The binder covered the face of a β-sheet and its adjoining loops on a Roadblock/LC7 domain-containing protein from Actinomadura. On this surface, a patch of histidines and small nonpolar side chains lay among many acidic residues and an occasional arginine.

Target sequence, possibly one domain of the protein: MTEHDTVELIHLADDLGNGVVLRITGQDARSLEGTIEVASYFVSGSINTRVDREDLAAWEKVLDSLAQDDGGAAWREDQRATEIHLDLDDDRVHVAVVDRHSFLVTVELTIEVAEDWLEDHRERLTATRALLPE

Starting design, an 84-residue minibinder: PTLVEVLVEANARLILAEYGARNYRQGMFRLRRKFWGIIQAVRGYLRSQGVSDEETERIVAALREEFEEFLKKTRRRVKELRAQ

Here is the predicted structure of the unmutated complex.
Amino acid sequence: MTEHDTVELIHLADDLGNGVVLRITGQDARSLEGTIEVASYFVSGSINTRVDREDLAAWEKVLDSLAQDDGGAAWREDQRATEIHLDLDDDRVHVAVVDRHSFLVTVELTIEVAEDWLEDHRERLTATRALLPE
Amino acid sequence: PTLVEVLVEANARLILAEYGARNYRQGMFRLRRKFWGIIQAVRGYLRSQGVSDEETERIVAALREEFEEFLKKTRRRVKELRAQ
């Protein structure tokens, strides 16, 4: 299964080896299966997650919030799913990936983002929505 | 100044003192986590008093909006103090 691109809802990565990627790995009619992968120079790991239509709408709200102003936004904070927190200041984003329910682990890193990262992520959101039935 | 303004100033200065100008976003994240803890405590208390799930979530939603405003004001003040 290496012949086609895998859809990535989230792809925050810089040239220094830091990254947070949510990759879609499977689907059913109601939701998508995926992994949240984190990396830095000395740490890497992944956790499984599921993403449904409401999660995609919530992610869109995060992107909308960050497009209006620099600042903080949280994805799925009040839910029983892996959370992603972003705090944007100019071209640098502090990212926290939070697992409150399995092993109580939080990974935090700072990633330099490209100028067009929000537009890129809106395109990723559109591609991800296309995987679920209307 | 209002009580909210005093608390915003205090938290902004604490974040800079504890995390510095380069890491203030980590301080903002910690503050957000404290608010999430408060929300969970409020939710638990309301349910223990027999408040319906619907009314509990209405109260929590209103509280969350107030915390988001507080976070925005604190972040703005941190950035202002950093620039001095």

All structures and outcomes were computed rather than measured, with each design judged by its predicted interface. Mutations were always made on the best design so far and carried forward only where stated.

## Design 1: R75E and K79N

In the binder's third helix, R75 formed a salt bridge with target D87 and contacted target G71 and L88, while K79 paired with target D89. Predicted affinity decreased when both were replaced. No reliable pose emerged, but removing positive charge beside these aspartates was a plausible cause.

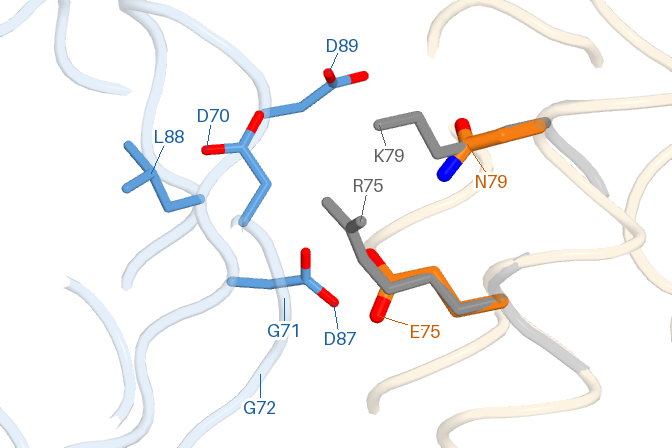
R75E and K79N overlaid on the earlier pose near target D87 and D89, with old side chains gray, new ones orange and target residues blue. These views use one predicted model apiece and draw its polar contacts as dashes; the discussion ignores those that don't recur across predictions.

## Design 2: Q26R and W36Y

In the binder's second helix, Q26 grazed target H94 and E108, while W36 lay against target E77 and R100 and hydrogen-bonded to the E77 backbone. This design was predicted to bind far worse. Its placement was too uncertain for contacts to explain why.

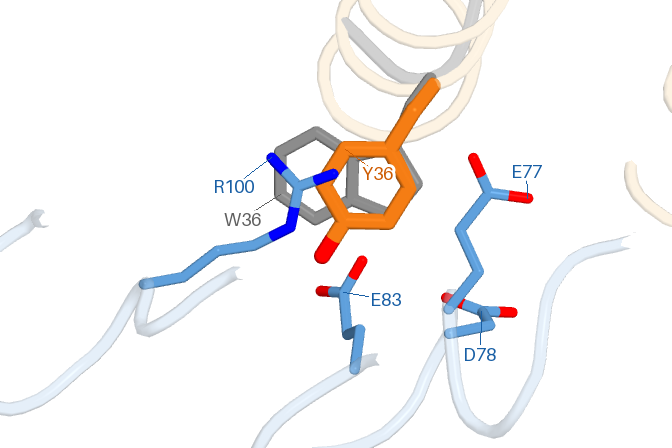
W36Y overlaid on the earlier pose, beside target E77, D78 and R100.

## Design 3: R25Q and R33M

Binder R25 paired with target D89 but sat near target R92, and binder R33 lay close to target R100. The modelled interaction became much stronger, and both mutations were carried forward. Q25 hydrogen-bonded to the side chain of target D87 and the backbones of target D87 and R92, whereas M33 made only glancing contact. Relief of charge repulsion and the new hydrogen bonds may both have contributed.

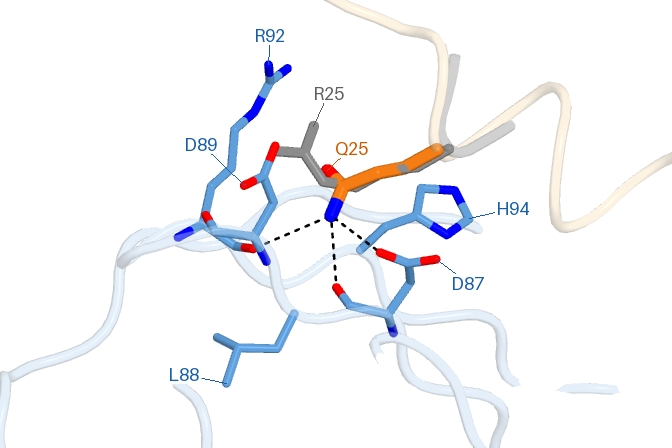
R25Q among target D87, D89, R92 and H94.

## Design 4: R75Y and K79A

Binder R75 and K79 formed salt bridges with target D87 and D89, respectively. The mutations were predicted to destabilize the complex severely. Y75 lay against target D70 and G71 and hydrogen-bonded to target D69, A79 made no lasting contact, and binder Y24 lost its hydrogen bond to target D89. The tyrosine's contacts apparently could not replace the charge pairs.

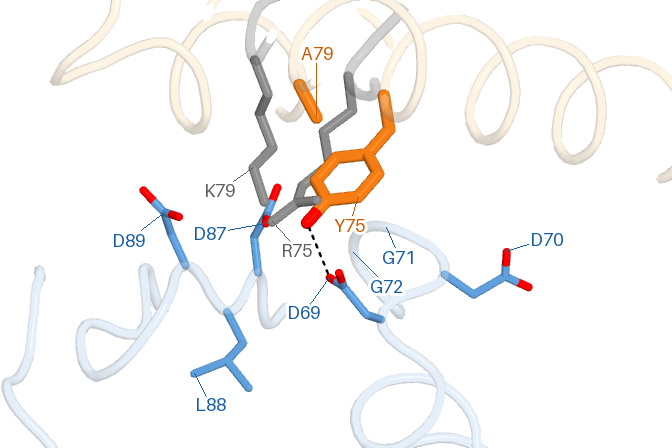
R75Y and K79A with target D69, D70, G71, D87 and D89.

## Design 5: F29N and R32K

Binder F29 rested across target H85, H94, A96, V98, T106 and E108, and binder R32 paired with target E77. Predicted affinity decreased sharply. N29 offered only a hydrogen bond to target E108, and K32 engaged target H85. Losing the ring that covered the sheet was the likeliest cause, although it was not tested alone.

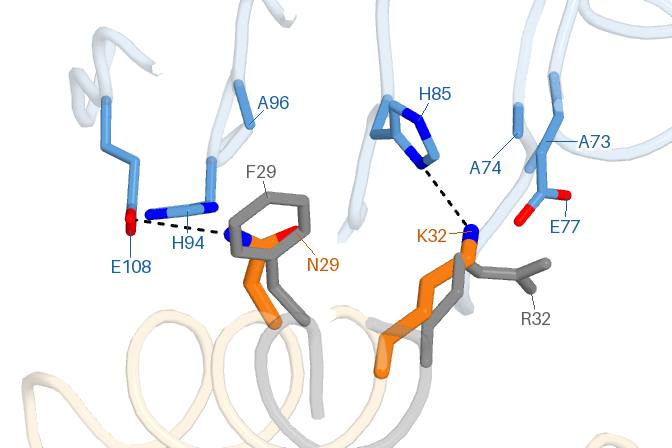
F29N and R32K with target E77, H85, H94, A96 and E108.

## Design 6: Q25M and Q26T

Binder Q25 hydrogen-bonded to target D87 and R92, while Q26 brushed target H94 and E108. The pair was predicted to be harmful. T26 remained marginal, and M25 lay against target D87, D89 and H94 without the glutamine's hydrogen bonds. Binder Y24 also lost its bond to target D89, so the cost may have reflected these polar losses together.

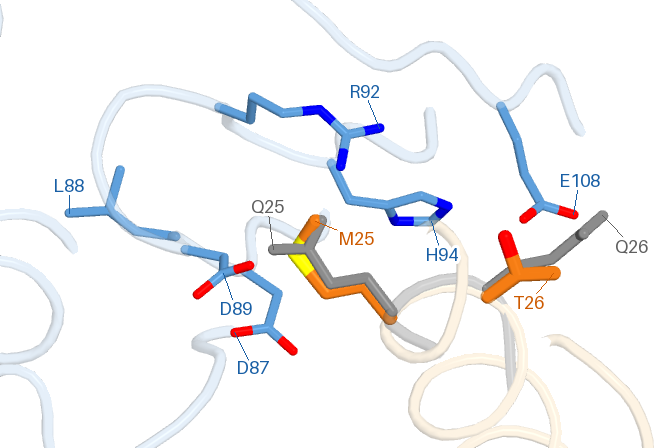
Q25M and Q26T near target D87, R92, H94 and E108.

## Design 7: M33L and R82M

Binder M33 lightly touched target E77, H85 and R100, and binder R82 paired with target D89. The modelled interaction became much weaker. The binder shifted, with L33 settling on target H85, A96 and E108 and M82 making no stable contact. Binder Y24 lost its hold on target D89, and Q25 its bond to the target D87 backbone. This rearrangement may have cost more than the missing salt bridge.

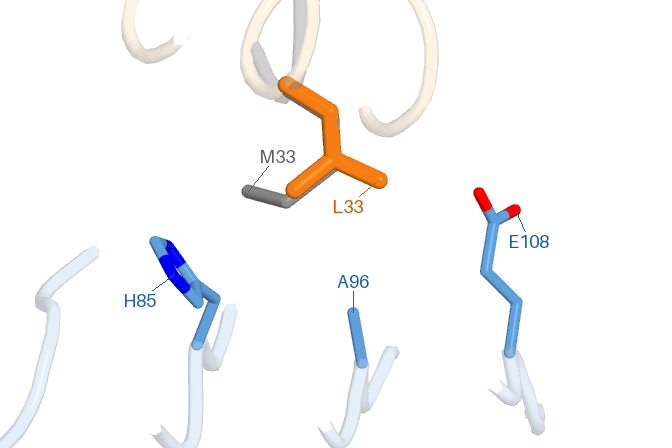
M33L near target H85, A96 and E108, with the old binder overlaid on the new pose.

## Design 8: M33E and W36Y

Binder M33 only skimmed the target, and W36 leaned on target R100. Predicted affinity increased, and both mutations were kept. E33 formed a salt bridge with target R100 despite nearby target E77 and E83, while Y36 contacted target E77, D78 and R100. Either the charge pair or the broader packing could have helped. The result also suggested that Q26R, or the different surrounding sequence, lay behind the loss in design 2.

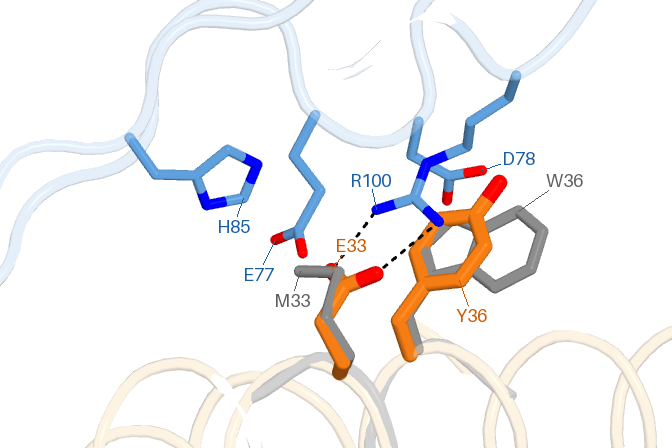
M33E and W36Y beside target E77, D78 and R100.

## Design 9: Q25M and A62E

Binder Q25 held its hydrogen bonds to target D87 and R92, whereas A62 had no consistent partner. Predicted affinity was essentially unchanged. E62 stayed out of contact, M25 lay along target D87, L88, D89 and H94, and binder K79 lost its salt bridge. Binder R32 gained packing against target A74, E77 and H85, which perhaps offset the polar losses.

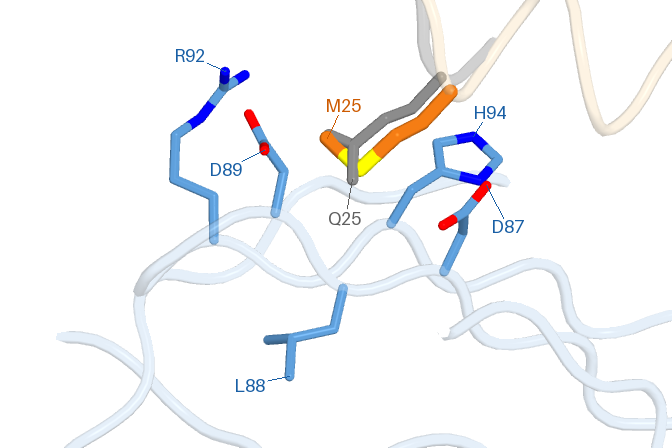
Q25M with target D87, L88, D89 and H94.

## Design 10: Q25N and E33D

These mutations shortened binder Q25, which reached the backbones of target D87 and R92, and binder E33, which paired with target R100. The design was predicted to bind worse. D33 kept the salt bridge, and N25 still bonded to the side chain of target D87, but the backbone hydrogen bonds disappeared. Asparagine probably lacked the reach.

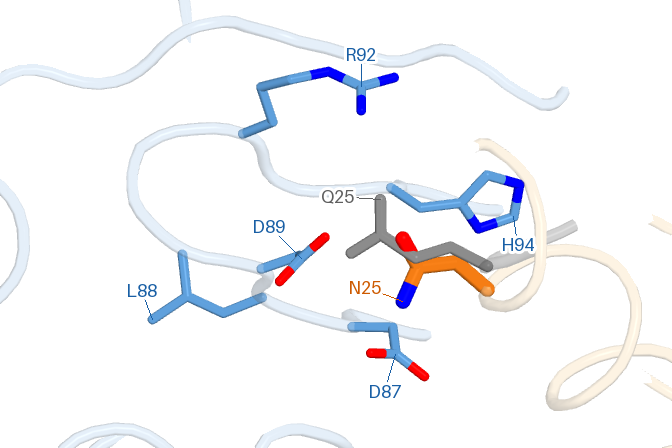
Q25N with target D87, R92 and H94.

## Design 11: N23W and Y36N

Binder N23, in a loop, hydrogen-bonded to target R92, and Y36 rested on target E77, D78 and R100. Together the mutations were predicted to be harmless, with no clear gain. W23 lay against target R92 and T110, and N36 hydrogen-bonded to target E77. Packing gained at one position may have balanced packing lost at the other.

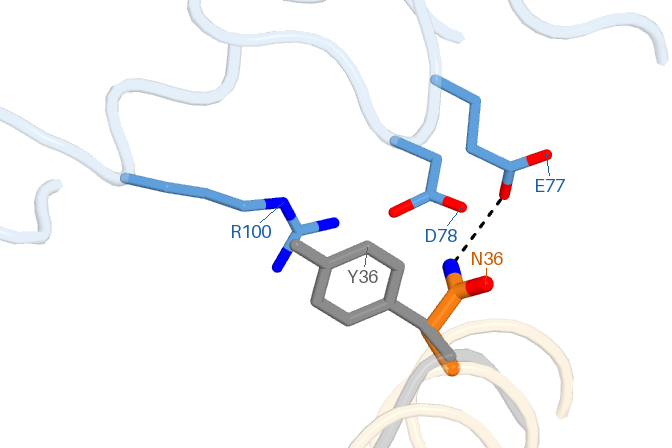
Y36N beside target E77, D78 and R100.

## Design 12: Y36F and F67R

Binder Y36 covered target E77, D78 and R100, while F67, in the third helix, had no regular contact with the target. The mutations were predicted to stabilize the complex, making this the best design so far. F36 kept the same packing without a hydroxyl, R67 formed a salt bridge with target E77, and binder E68 no longer sat near that glutamate. Better charge matching was the likely benefit, though neither mutation was isolated.

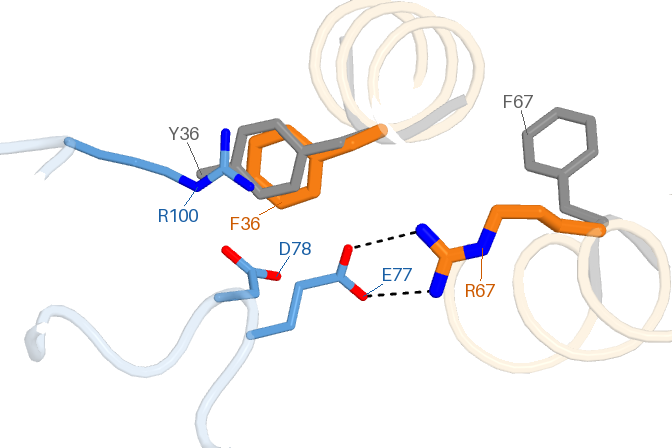
Y36F and F67R with target E77, D78 and R100.

## Design 13: Q25K and E33Y

Binder Q25 hydrogen-bonded to target D87 and R92, and E33 paired with target R100. A large decrease in predicted affinity followed. K25 merely rested against target D87, D89 and H94, and Y33 against target R100, while the backbone of binder R22 lost its hydrogen bond to target R92. The lost polar contacts, and positive charge returning near target R92, were plausible causes.

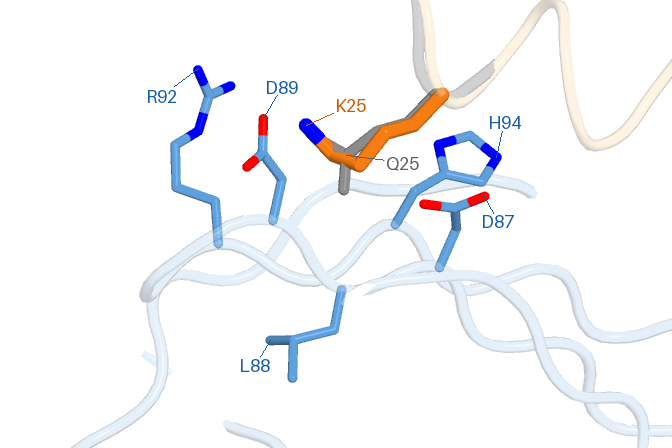
Q25K among target D87, D89, R92 and H94.

## Design 14: F36W and R67M

Binder F36 lay on target E77, D78 and R100, and R67 paired with target E77. The modelled interaction weakened. W36 touched only target R100, and M67 found no steady partner. Although binder R32 now paired with target E77, binder E68 again sat near that acid, suggesting poorer charge matching alongside narrower packing.

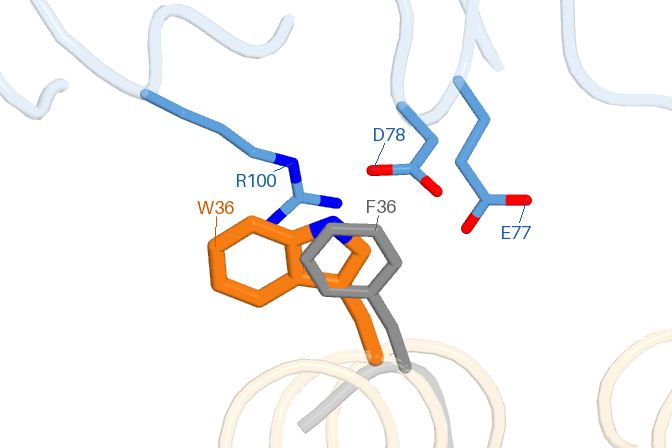
F36W beside target E77, D78 and R100.

## Design 15: R43K and R82A

Binder R43 and R82 formed salt bridges with target D78 and D89, respectively. The design was predicted to bind about as well as the best design so far. K43 preserved its bridge, while A82 lost contact. R82 therefore appeared dispensable, perhaps because binder Y24 and K79 still engaged target D89.

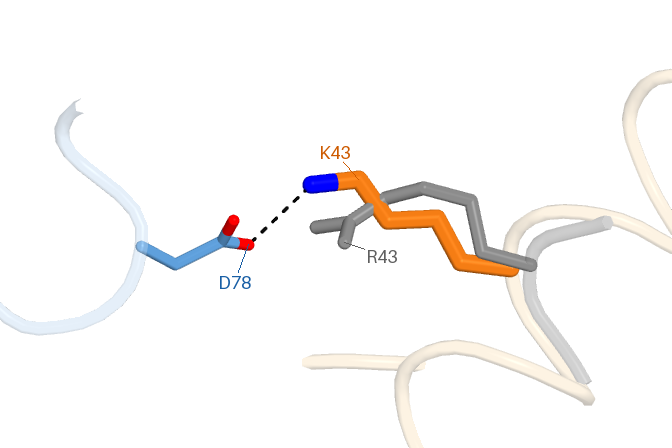
R43K beside target D78.

## Design 16: R64K and R82K

Binder R64 paired with target D78, and R82 with target D89. Exchanging both for lysine was predicted to be harmless. Each salt bridge survived, suggesting that these contacts needed positive charge more than arginine's particular shape.

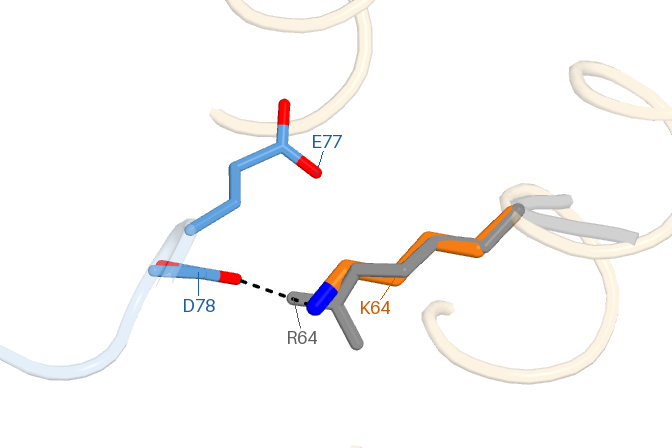
R64K near target E77 and D78.

## Design 17: R32Q and K79H

Binder R32 grazed target G72, A73, E77 and H85, while K79 paired with target D89. The strength of the modelled interaction held steady. Q32 hydrogen-bonded to target H85, H79 scarcely reached target D89, and binder F29 lost contact with target V98. The new bond may have compensated, or the lost contacts may have mattered little.

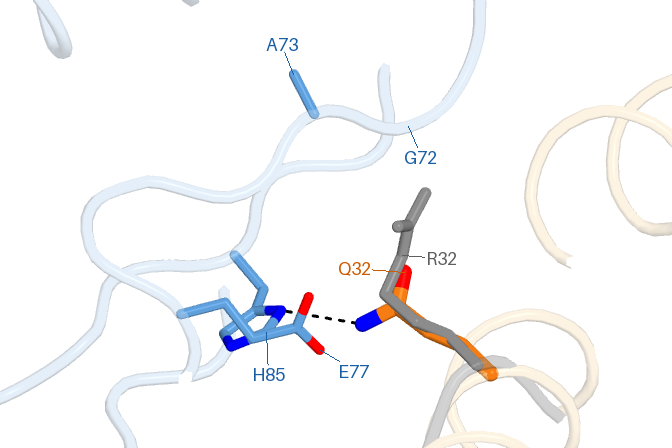
R32Q with target G72, A73, E77 and H85.

## Design 18: E33Q and R64K

Binder E33 paired with target R100 but lay near target E77, and binder R64 paired with target D78. Predicted affinity stayed about the same. Q33 hydrogen-bonded to target R100, K64 kept its bridge, and binder R32 gained one with target E77. The neutral amide probably gave up some attraction while also escaping some repulsion.

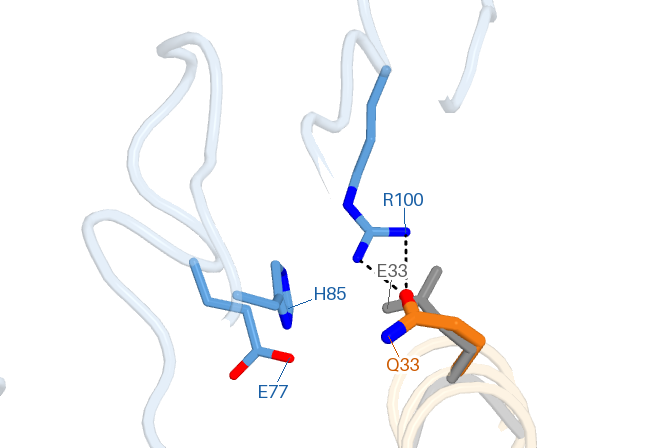
E33Q with target E77, H85 and R100.

## Design 19: Y24V and F36P

Binder Y24 touched and hydrogen-bonded to target D89, and F36 lay against target E77, D78 and R100. These mutations were predicted to be very harmful. V24 still touched target D89 but could not make the tyrosine's hydrogen bond, P36 lost contact, and binder Q25 lost its hydrogen bonds. Besides removing the aromatic ring, proline may have distorted the second helix.

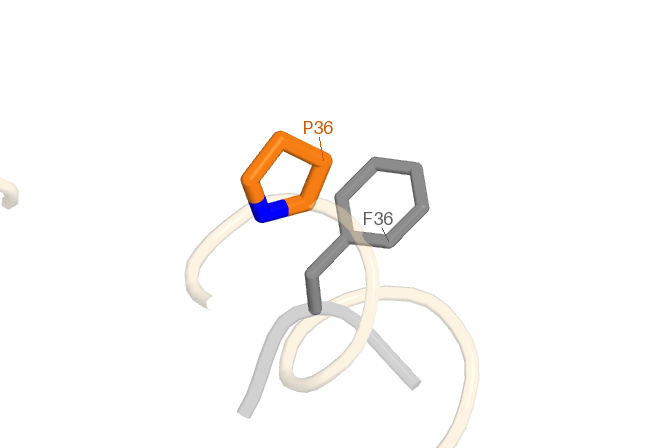
F36P, with the old binder overlaid on the new pose.

## What the predictions favored

Design 12 was the best overall and was predicted to bind far better than the start, with a confidently modelled interface. Its net mutations were R25Q, R33E, W36F and F67R.

Final sequence: PTLVEVLVEANARLILAEYGARNYQQGMFRLREKFFGIIQAVRGYLRSQGVSDEETERIVAALREEREEFLKKTRRRVKELRAQ

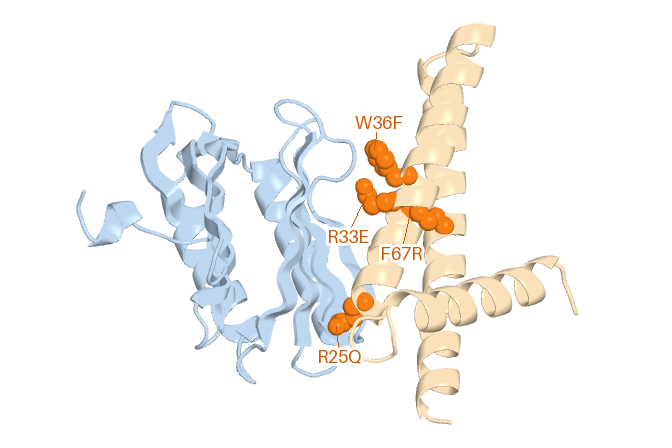
The whole final complex, with the target pale blue, the binder pale orange and side chains that differ from the start as orange spheres.

Because mutations came in pairs, preferences at single positions remained inferences. The predictions favored a second helix that laid F29 across the target's sheet and an aromatic ring at position 36 against target E77, D78 and R100. Binder Y24 and Q25 supplied hydrogen bonds around target D87, D89 and R92, with methionine at position 25 tolerated in only one of two settings. Facing target R100, binder position 33 was best served by glutamate or glutamine.

Around this core, the predictions favored positive side chains opposite the target's acids: binder R75 at target D87, R67 at target E77, and arginine or lysine at positions 43 and 64 for target D78. Binder R30 paired with target E108 but was never varied, while K79 and R82 could each be replaced in some designs. The changes to avoid, by these predictions, were positive charge at binder positions 25 and 33, loss of the F29 ring, removal of R75 and K79 together, and proline within the second helix.